Nanobody substitutions against a Halostagnicola DUF7344 protein

The target is a DUF7344 domain-containing protein from Halostagnicola, possibly a single domain of it.

Target sequence: MSNDAVDPKVIDAVFDVLCKRDRRYALYFLLEHDRVSIQDLGNVVTGWVKADSSEIGHKDDRDTMVTAFRHRHVPLLIESSLVDYDEATESLSLSPCSDDARSLIERACAEETGA

Starting nanobody, numbered sequentially along the chain: QVQLQESGGGLVQAGGSLRLSCAASGGLSGLRVVAWFRQAPGKAREFAAGIFLRIRFTDYEDSVKGRFTISRDNAKNTMYLQMNSLKPEDTAVYYCAAVDGNGDPPLDNPEDYDYWGKGTQVTVSS

Predicted complex (target, then binder):
Amino acid sequence: MSNDAVDPKVIDAVFDVLCKRDRRYALYFLLEHDRVSIQDLGNVVTGWVKADSSEIGHKDDRDTMVTAFRHRHVPLLIESSLVDYDEATESLSLSPCSDDARSLIERACAEETGA
Amino acid sequence: QVQLQESGGGLVQAGGSLRLSCAASGGLSGLRVVAWFRQAPGKAREFAAGIFLRIRFTDYEDSVKGRFTISRDNAKNTMYLQMNSLKPEDTAVYYCAAVDGNGDPPLDNPEDYDYWGKGTQVTVSS
């Protein structure tokens, strides 16, 4: 709790998002990149997941991941107010969310990736 | 409790258009997601199009993208599916489905939807 107590509902939403590795990896990538299409985000996350398991990502893996992002992950990220969605370009960036939400994402990234 | 009623189905020639309606008793404002599923004879019920009502996010099954458009009319508490450039492969019973809960979004999984209409038949002749 830094300056103000964080709304419990905001904290719950952040943890619901962070409980899935694919969503965490998407948020980590968005920390470093301003605007990313759903297609590119799915491709990048597929690559990271496959690299972690020492496997090669195939087209079917990327297609499955992009579908999961379109149907599940992106809508949840938008509903949680963590990302800003541009319908015309089908792209995402991190929302100007509270410093506390961003700090949680950054901390999870440091712990999970060793950075 | 929400009740969904589809209308607008019928027989149309290939290349033609239809507009399906889904009226939501109790209104749209309490719903999180509304989707259209379709079931061709002998096949499983499959996702066609969906919209998150709380945010402006829509998605479509690949074979209908560019041809189908989902929209809403809040004043009439009605969702629409505009179907253009219809093909015989689009022949199916079309169902409107909705959910008002939280958790993981259910766009493509019919078992995650709580409310279902009775369906409307769309038949596209060659």
């Amino acid at each position: 709790m830094s300056n103000d107590a964080v709304d419990p509902k905001v904290i719950d939403a952040v943890f619901d998002v962070l409980c899935k590795r694919d969503r965490r990896y998407a948020l980590y990538f968005l920390l470093e990149h301003d605007r990313v299409s759903i297609q590119d985000l799915g491709n990048v996350v597929t690559g990271w997941v496959k690299a972690d398991s020492s496997e090669i990502g195939h087209k079917d893996d990327r297609d499955t991941m992009v579908t999961a992002f379109r149907h599940r992950h992106v809508p949840l990220l938008i509903e949680s107010s963590l990302v800003d969605y541009d319908e015309a370009t089908e792209s995402l960036s991190l929302s100007p969310c509270s410093d506390d939400a961003r700090s949680l994402i950054e901390r999870a990234c440091a712990e999970e990736t060793g950075a | 409790q929400v009740q969904l009623q589809e209308s607008g189905g019928g027989l149309v020639q290939a290349g033609g258009s239809l507009r399906l309606s889904c009226a939501a008793s109790g209104g749209l404002s309490g719903l999180r997601v509304v989707a259209w599923f379709r079931q061709a004879p002998g096949k499983a019920r499959e996702f066609a199009a969906g919209i998150f009502l709380r945010i402006r996010f829509t998605d479509y099954e690949d074979s209908v993208k560019g041809r189908f458009t989902i929209s809403r009319d809040n004043a009439k508490n009605t969702m629409y599916l505009q179907m253009n450039s219809l093909k015989p492969e689009d022949t199916a019973v079309y169902y409107c489905a909705a959910v008002d809960g939280n958790g993981d979004p259910p766009l493509d999984n019919p078992e995650d939807y709580d409310y279902w209409g009775k369906g409307t038949q769309v038949t596209v002749s060659s």

All structures and binding outcomes here are computed predictions, with no measurements behind them.

Trial 1 places R32K in the starting design, where it is predicted to be very unfavorable to binding. Binder Arg32, in CDR1, forms a salt bridge with Glu79 on a target helix. With lysine there, the model cannot place the nanobody reliably. The positive charge is preserved, so the bridge probably depends on arginine's longer reach or its broad guanidinium group. Arg32 stays.

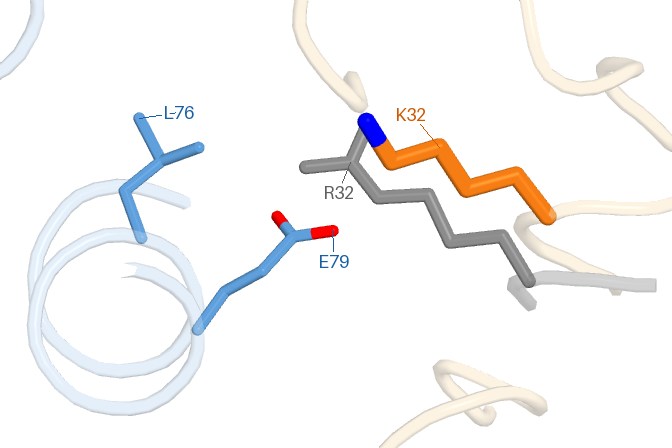
R32K beside target Leu76 and Glu79, with the old side chain in gray, the new one in orange and target residues in blue. Dashes in these pictures mark polar contacts in a single prediction; the text follows the consensus of the predictions, so the two can differ.

In trial 2, G103F severely impairs predicted binding. Binder Gly103, in CDR3, only grazes target Leu76, and the phenylalanine variant has no dependable binding mode. That faint contact does not explain the loss, though a bulky ring may disturb the shape of the loop. The substitution is dropped.

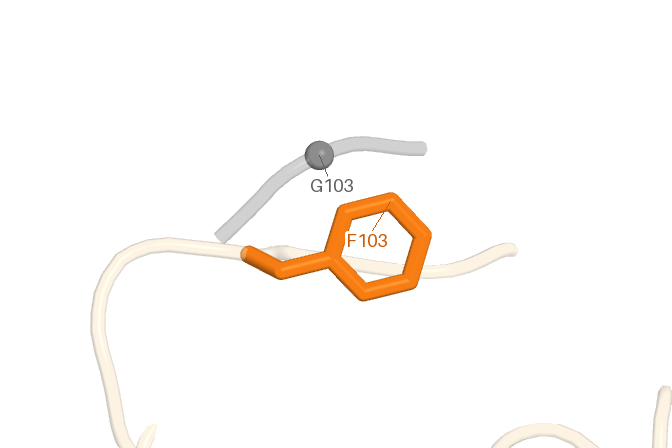
G103F laid onto the earlier design's pose, with no target residue near enough to be drawn.

For D112S in trial 3, the prediction is binding essentially unchanged from the working design. Binder Asp112, in CDR3, brushes target Arg72, while serine makes no lasting contact. Although the original pair carry opposite charges, their meeting seems too marginal to matter. Asp112 is retained.

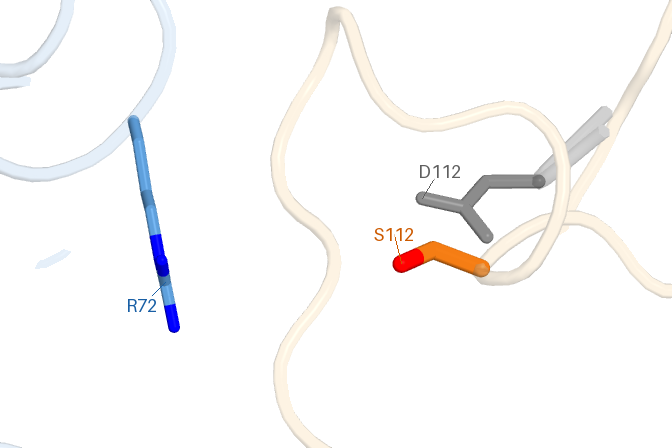
D112S with target Arg72.

The F52M form of the binder, in trial 4, is expected to grip the target far less tightly. Binder Phe52, in CDR2, rests against Pro75 and Glu79, one helical turn apart on the target. Methionine leaves the position of the nanobody uncertain. It is hydrophobic but flexible, and probably a poor replacement for a flat aromatic face lying against a proline ring. Phe52 stays.

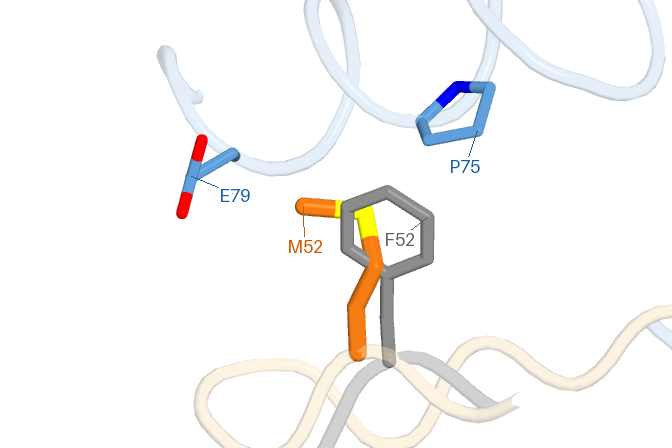
F52M with target Pro75 and Glu79.

In trial 5, F57L presumably makes the binder far inferior to the working design in predicted binding. Binder Phe57, also in CDR2, sits among the target's helical Arg70, Val74, Pro75 and Ile78 and its strand residue Tyr85. The leucine variant yields no trustworthy complex. A shorter, branched side chain likely cannot span this largely hydrophobic patch, and it is not kept.

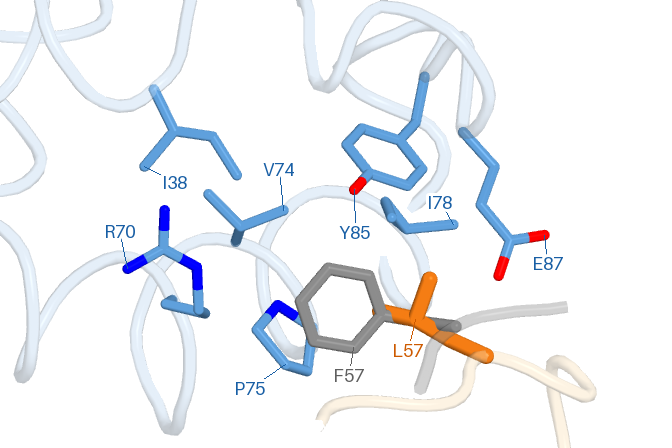
F57L with target Ile38, Arg70, Val74, Pro75, Ile78, Tyr85 and Glu87.

It seems from trial 6 that G103A is inconsequential for predicted binding. Alanine keeps glycine's light touch on target Leu76 and adds a similarly faint one on Asp16. Elsewhere, binder Asp108 gains a hydrogen bond to target His71, with no clear net benefit. Taken with G103F, this suggests that the position tolerates a methyl group but not a large ring. The working design keeps Gly103.

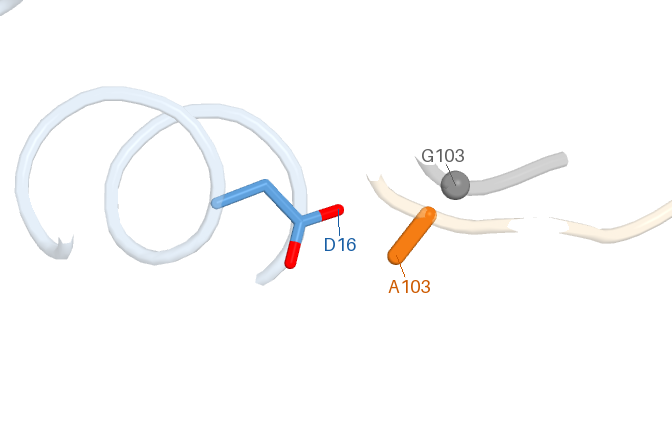
G103A with target Asp16.

When introduced in trial 7, F57D greatly impairs predicted binding. The ring's contacts around target Val74, Pro75 and Ile78 give way to a complex the model cannot resolve. Target Arg70 might seem a partner for aspartate, but the change removes the ring and brings a charge to a mostly nonpolar surface, where shedding water is likely to be costly. It is discarded.

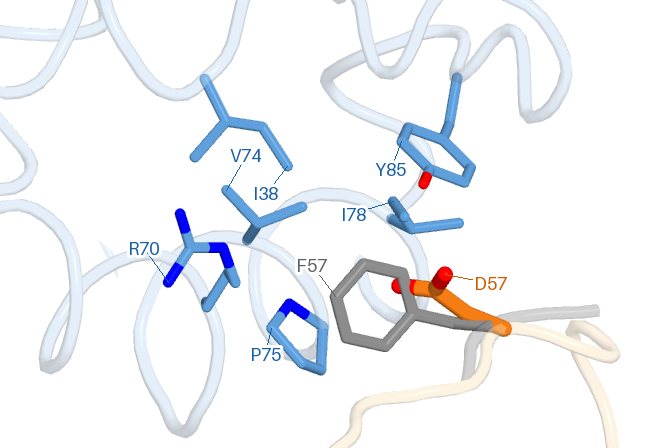
F57D laid onto the earlier design's pose, with target Ile38, Arg70, Val74, Pro75, Ile78 and Tyr85.

With F57A in trial 8, computed binding is much weakened relative to the working design. A methyl group replaces the side chain that reached from target Arg70 to Tyr85, and no credible binding mode remains. Alanine adds neither charge nor bulk, so loss of the ring appears sufficient to undo the interface. Phe57 is retained.

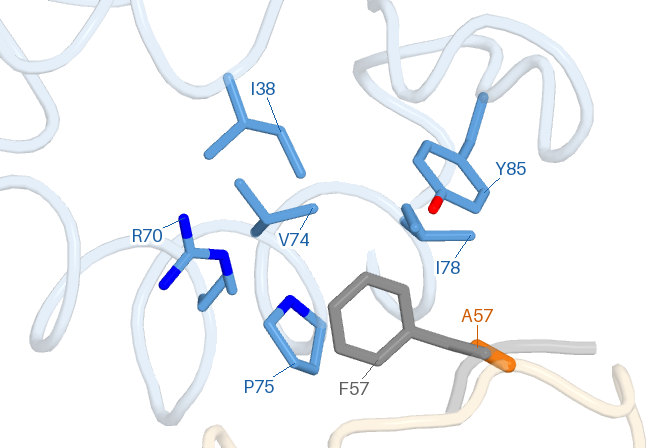
F57A laid onto the earlier design's pose, with target Ile38, Arg70, Val74, Pro75, Ile78 and Tyr85.

In trial 9, the F52I form is predicted to hold the target much less tightly. Where phenylalanine lay against target Pro75 and Glu79, isoleucine gives no settled arrangement. It branches close to the backbone and has less reach, so it probably cannot cover the same stretch of helix. It is not adopted.

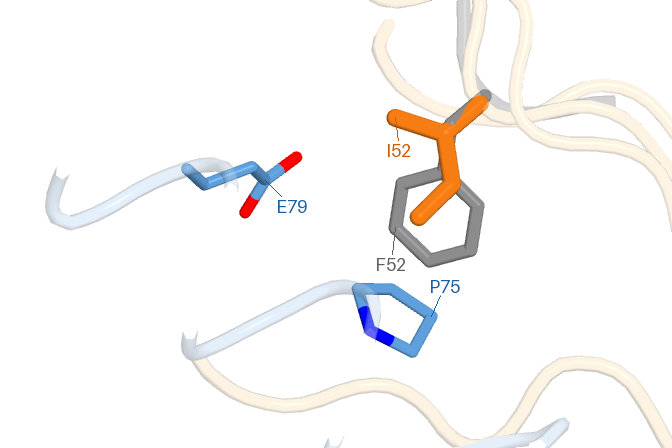
F52I laid onto the earlier design's pose, with target Pro75 and Glu79.

In terms of predicted binding, F52S in trial 10 leaves the binder far inferior to the working design. Small, polar serine offers almost none of the surface that met target Pro75 and Glu79, and the nanobody's placement becomes unreliable. A hydroxyl could in principle bond to the glutamate, but nothing suggests that it compensates here. Phe52 remains.

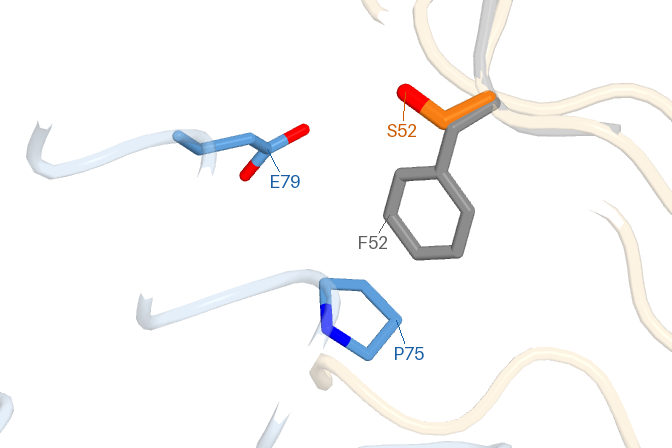
F52S laid onto the earlier design's pose, with target Pro75 and Glu79.

Placed in the working design in trial 11, F52L appears strongly unfavorable to modelled binding. Leucine is a common stand-in for phenylalanine, yet the packing against target Pro75 and Glu79 is again replaced by an uncertain complex. Since methionine, isoleucine and serine fare likewise, the position seems to need the ring's shape as well as its hydrophobicity. The substitution is dropped.

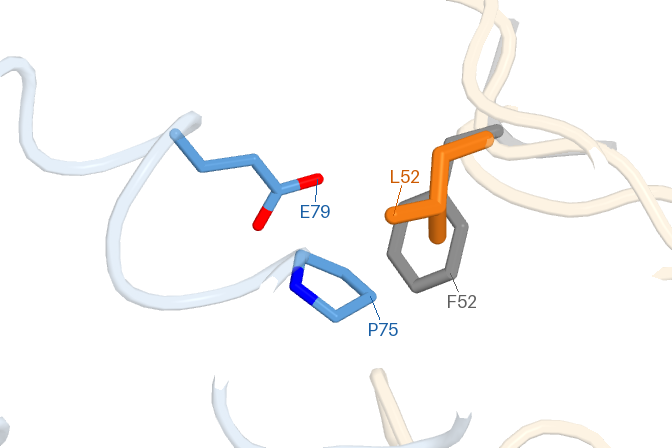
F52L laid onto the earlier design's pose, with target Pro75 and Glu79.

Introduced in trial 12, L107A greatly improves predicted binding. Binder Leu107, in CDR3, leans on target His71. Alanine keeps that contact and also meets Arg72, while binder Asp62 gains a salt bridge with target Arg70. A smaller side chain making wider contact suggests that leucine was holding the loop off the helix, and that trimming it lets the nanobody settle closer. L107A enters the working design.

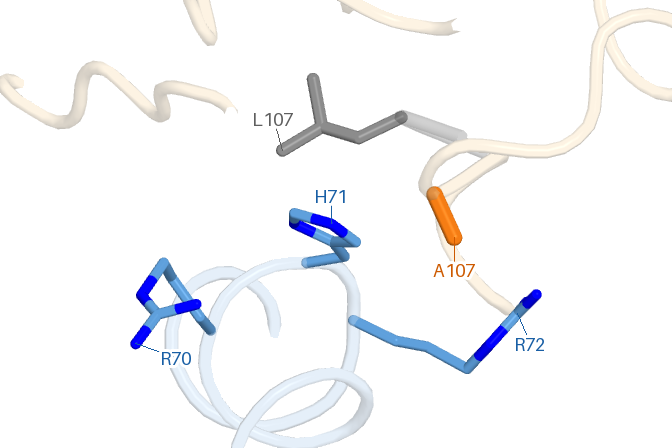
L107A with target Arg70, His71 and Arg72.

For T58I in trial 13, the call is weaker predicted binding than the working design, which now carries L107A. Binder Thr58, in CDR2, lightly touches Glu87 on a target loop. Isoleucine makes no persistent contact, and the bridge from binder Asp62 to target Arg70 is lost. The side chains branch alike, but threonine's hydroxyl probably suits an acidic neighbor better than hydrocarbon does. Thr58 stays.

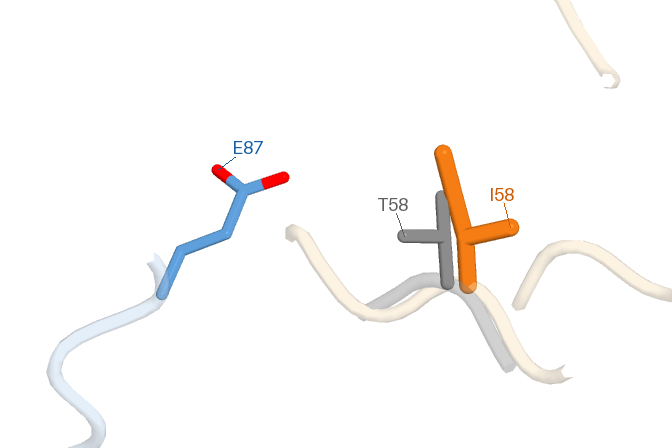
T58I with target Glu87.

The F57Y form, in trial 14, is expected to grip the target more tightly. Tyrosine preserves phenylalanine's packing against target Val74, Pro75, Ile78 and Tyr85, and forms a hydrogen bond to the backbone of Arg70. Unlike leucine, aspartate and alanine, it keeps the aromatic ring, and the gain plausibly comes from its hydroxyl finding a polar partner at the edge of the patch. F57Y joins L107A in the working design.

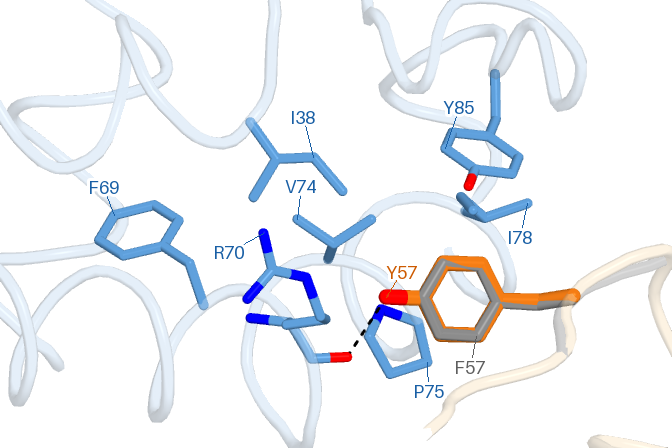
F57Y with target Ile38, Phe69, Arg70, Val74, Pro75, Ile78 and Tyr85.

In trial 15, P106S makes the binder superior to the working design in predicted binding. Binder Pro106, in CDR3, has no stable contact with the target, whereas serine lies against Arg72. Binder Asp104 gains both packing and a salt bridge with that arginine, and binder Thr58 gains a hydrogen bond to target Glu87. In exchange, binder Pro105 loses its packing against target Arg72 and Leu76, and binder Ala107 its packing against Arg72. Removing proline's backbone constraint may let the loop rearrange around the arginine, though no single new contact can be credited. P106S is carried forward.

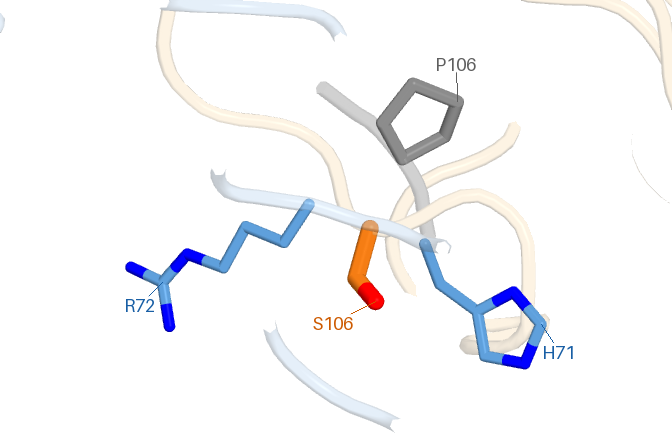
P106S with target His71 and Arg72.

It seems that R54N, in trial 16, makes little difference to predicted binding. Binder Arg54, in CDR2, only skims target Glu79, and asparagine has no consistent contact. Unlike binder Arg32, this arginine forms no salt bridge with the glutamate, which may be why its charge is dispensable. Arg54 is retained.

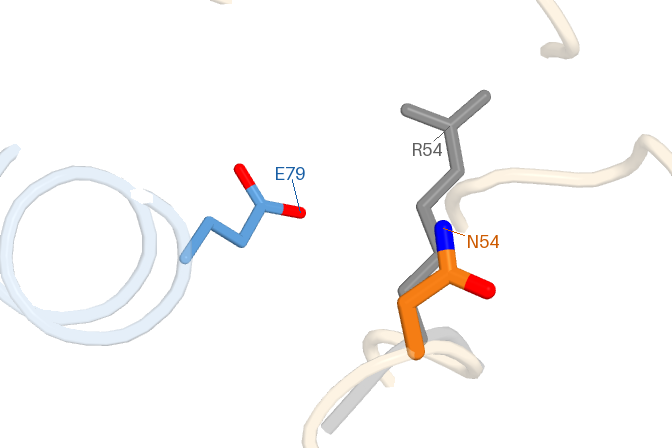
R54N with target Glu79.

The best design overall is L107A/F57Y/P106S. It is predicted to bind far better than the starting nanobody, and its interface is modelled with confidence.

Final sequence: QVQLQESGGGLVQAGGSLRLSCAASGGLSGLRVVAWFRQAPGKAREFAAGIFLRIRYTDYEDSVKGRFTISRDNAKNTMYLQMNSLKPEDTAVYYCAAVDGNGDPSADNPEDYDYWGKGTQVTVSS

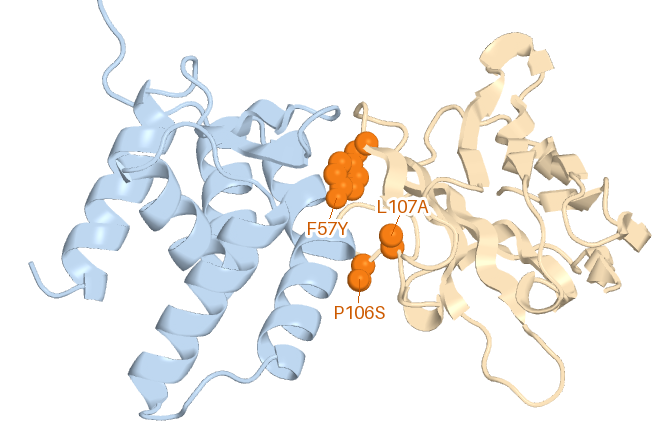
The whole final complex, with the target in pale blue, the binder in pale orange and the side chains that differ from the start as orange spheres.

The predictions favor a binder that covers the target's helical surface from Arg70 to Glu79 with aromatic rings from CDR2. Position 52 wants phenylalanine against target Pro75. Position 57 wants a ring across target Val74, Pro75, Ile78 and Tyr85, preferably tyrosine with its hydrogen bond to the Arg70 backbone. Binder Ile55 adds packing against target Pro75, Ile78 and Glu79, though it was never varied.

Around this core, the models favor arginine at 32 for target Glu79 and threonine at 58 for target Glu87. In CDR3 they prefer small residues: serine at 106 against target Arg72, and alanine at 107, which ends up with a backbone-to-backbone hydrogen bond to target His71. Binder Phe47, Asp59 and Asp108 also meet His71, while binder Asp104 bridges to target Arg23 and Arg72 and binder Lys65 to target Glu90, but those roles are untested by substitution.

The predictions argue against nonaromatic residues at 52 or 57, lysine at 32, isoleucine at 58 and a bulky ring at 103. Alanine at 103, serine at 112 and asparagine at 54 are each tolerated, with no expected gain.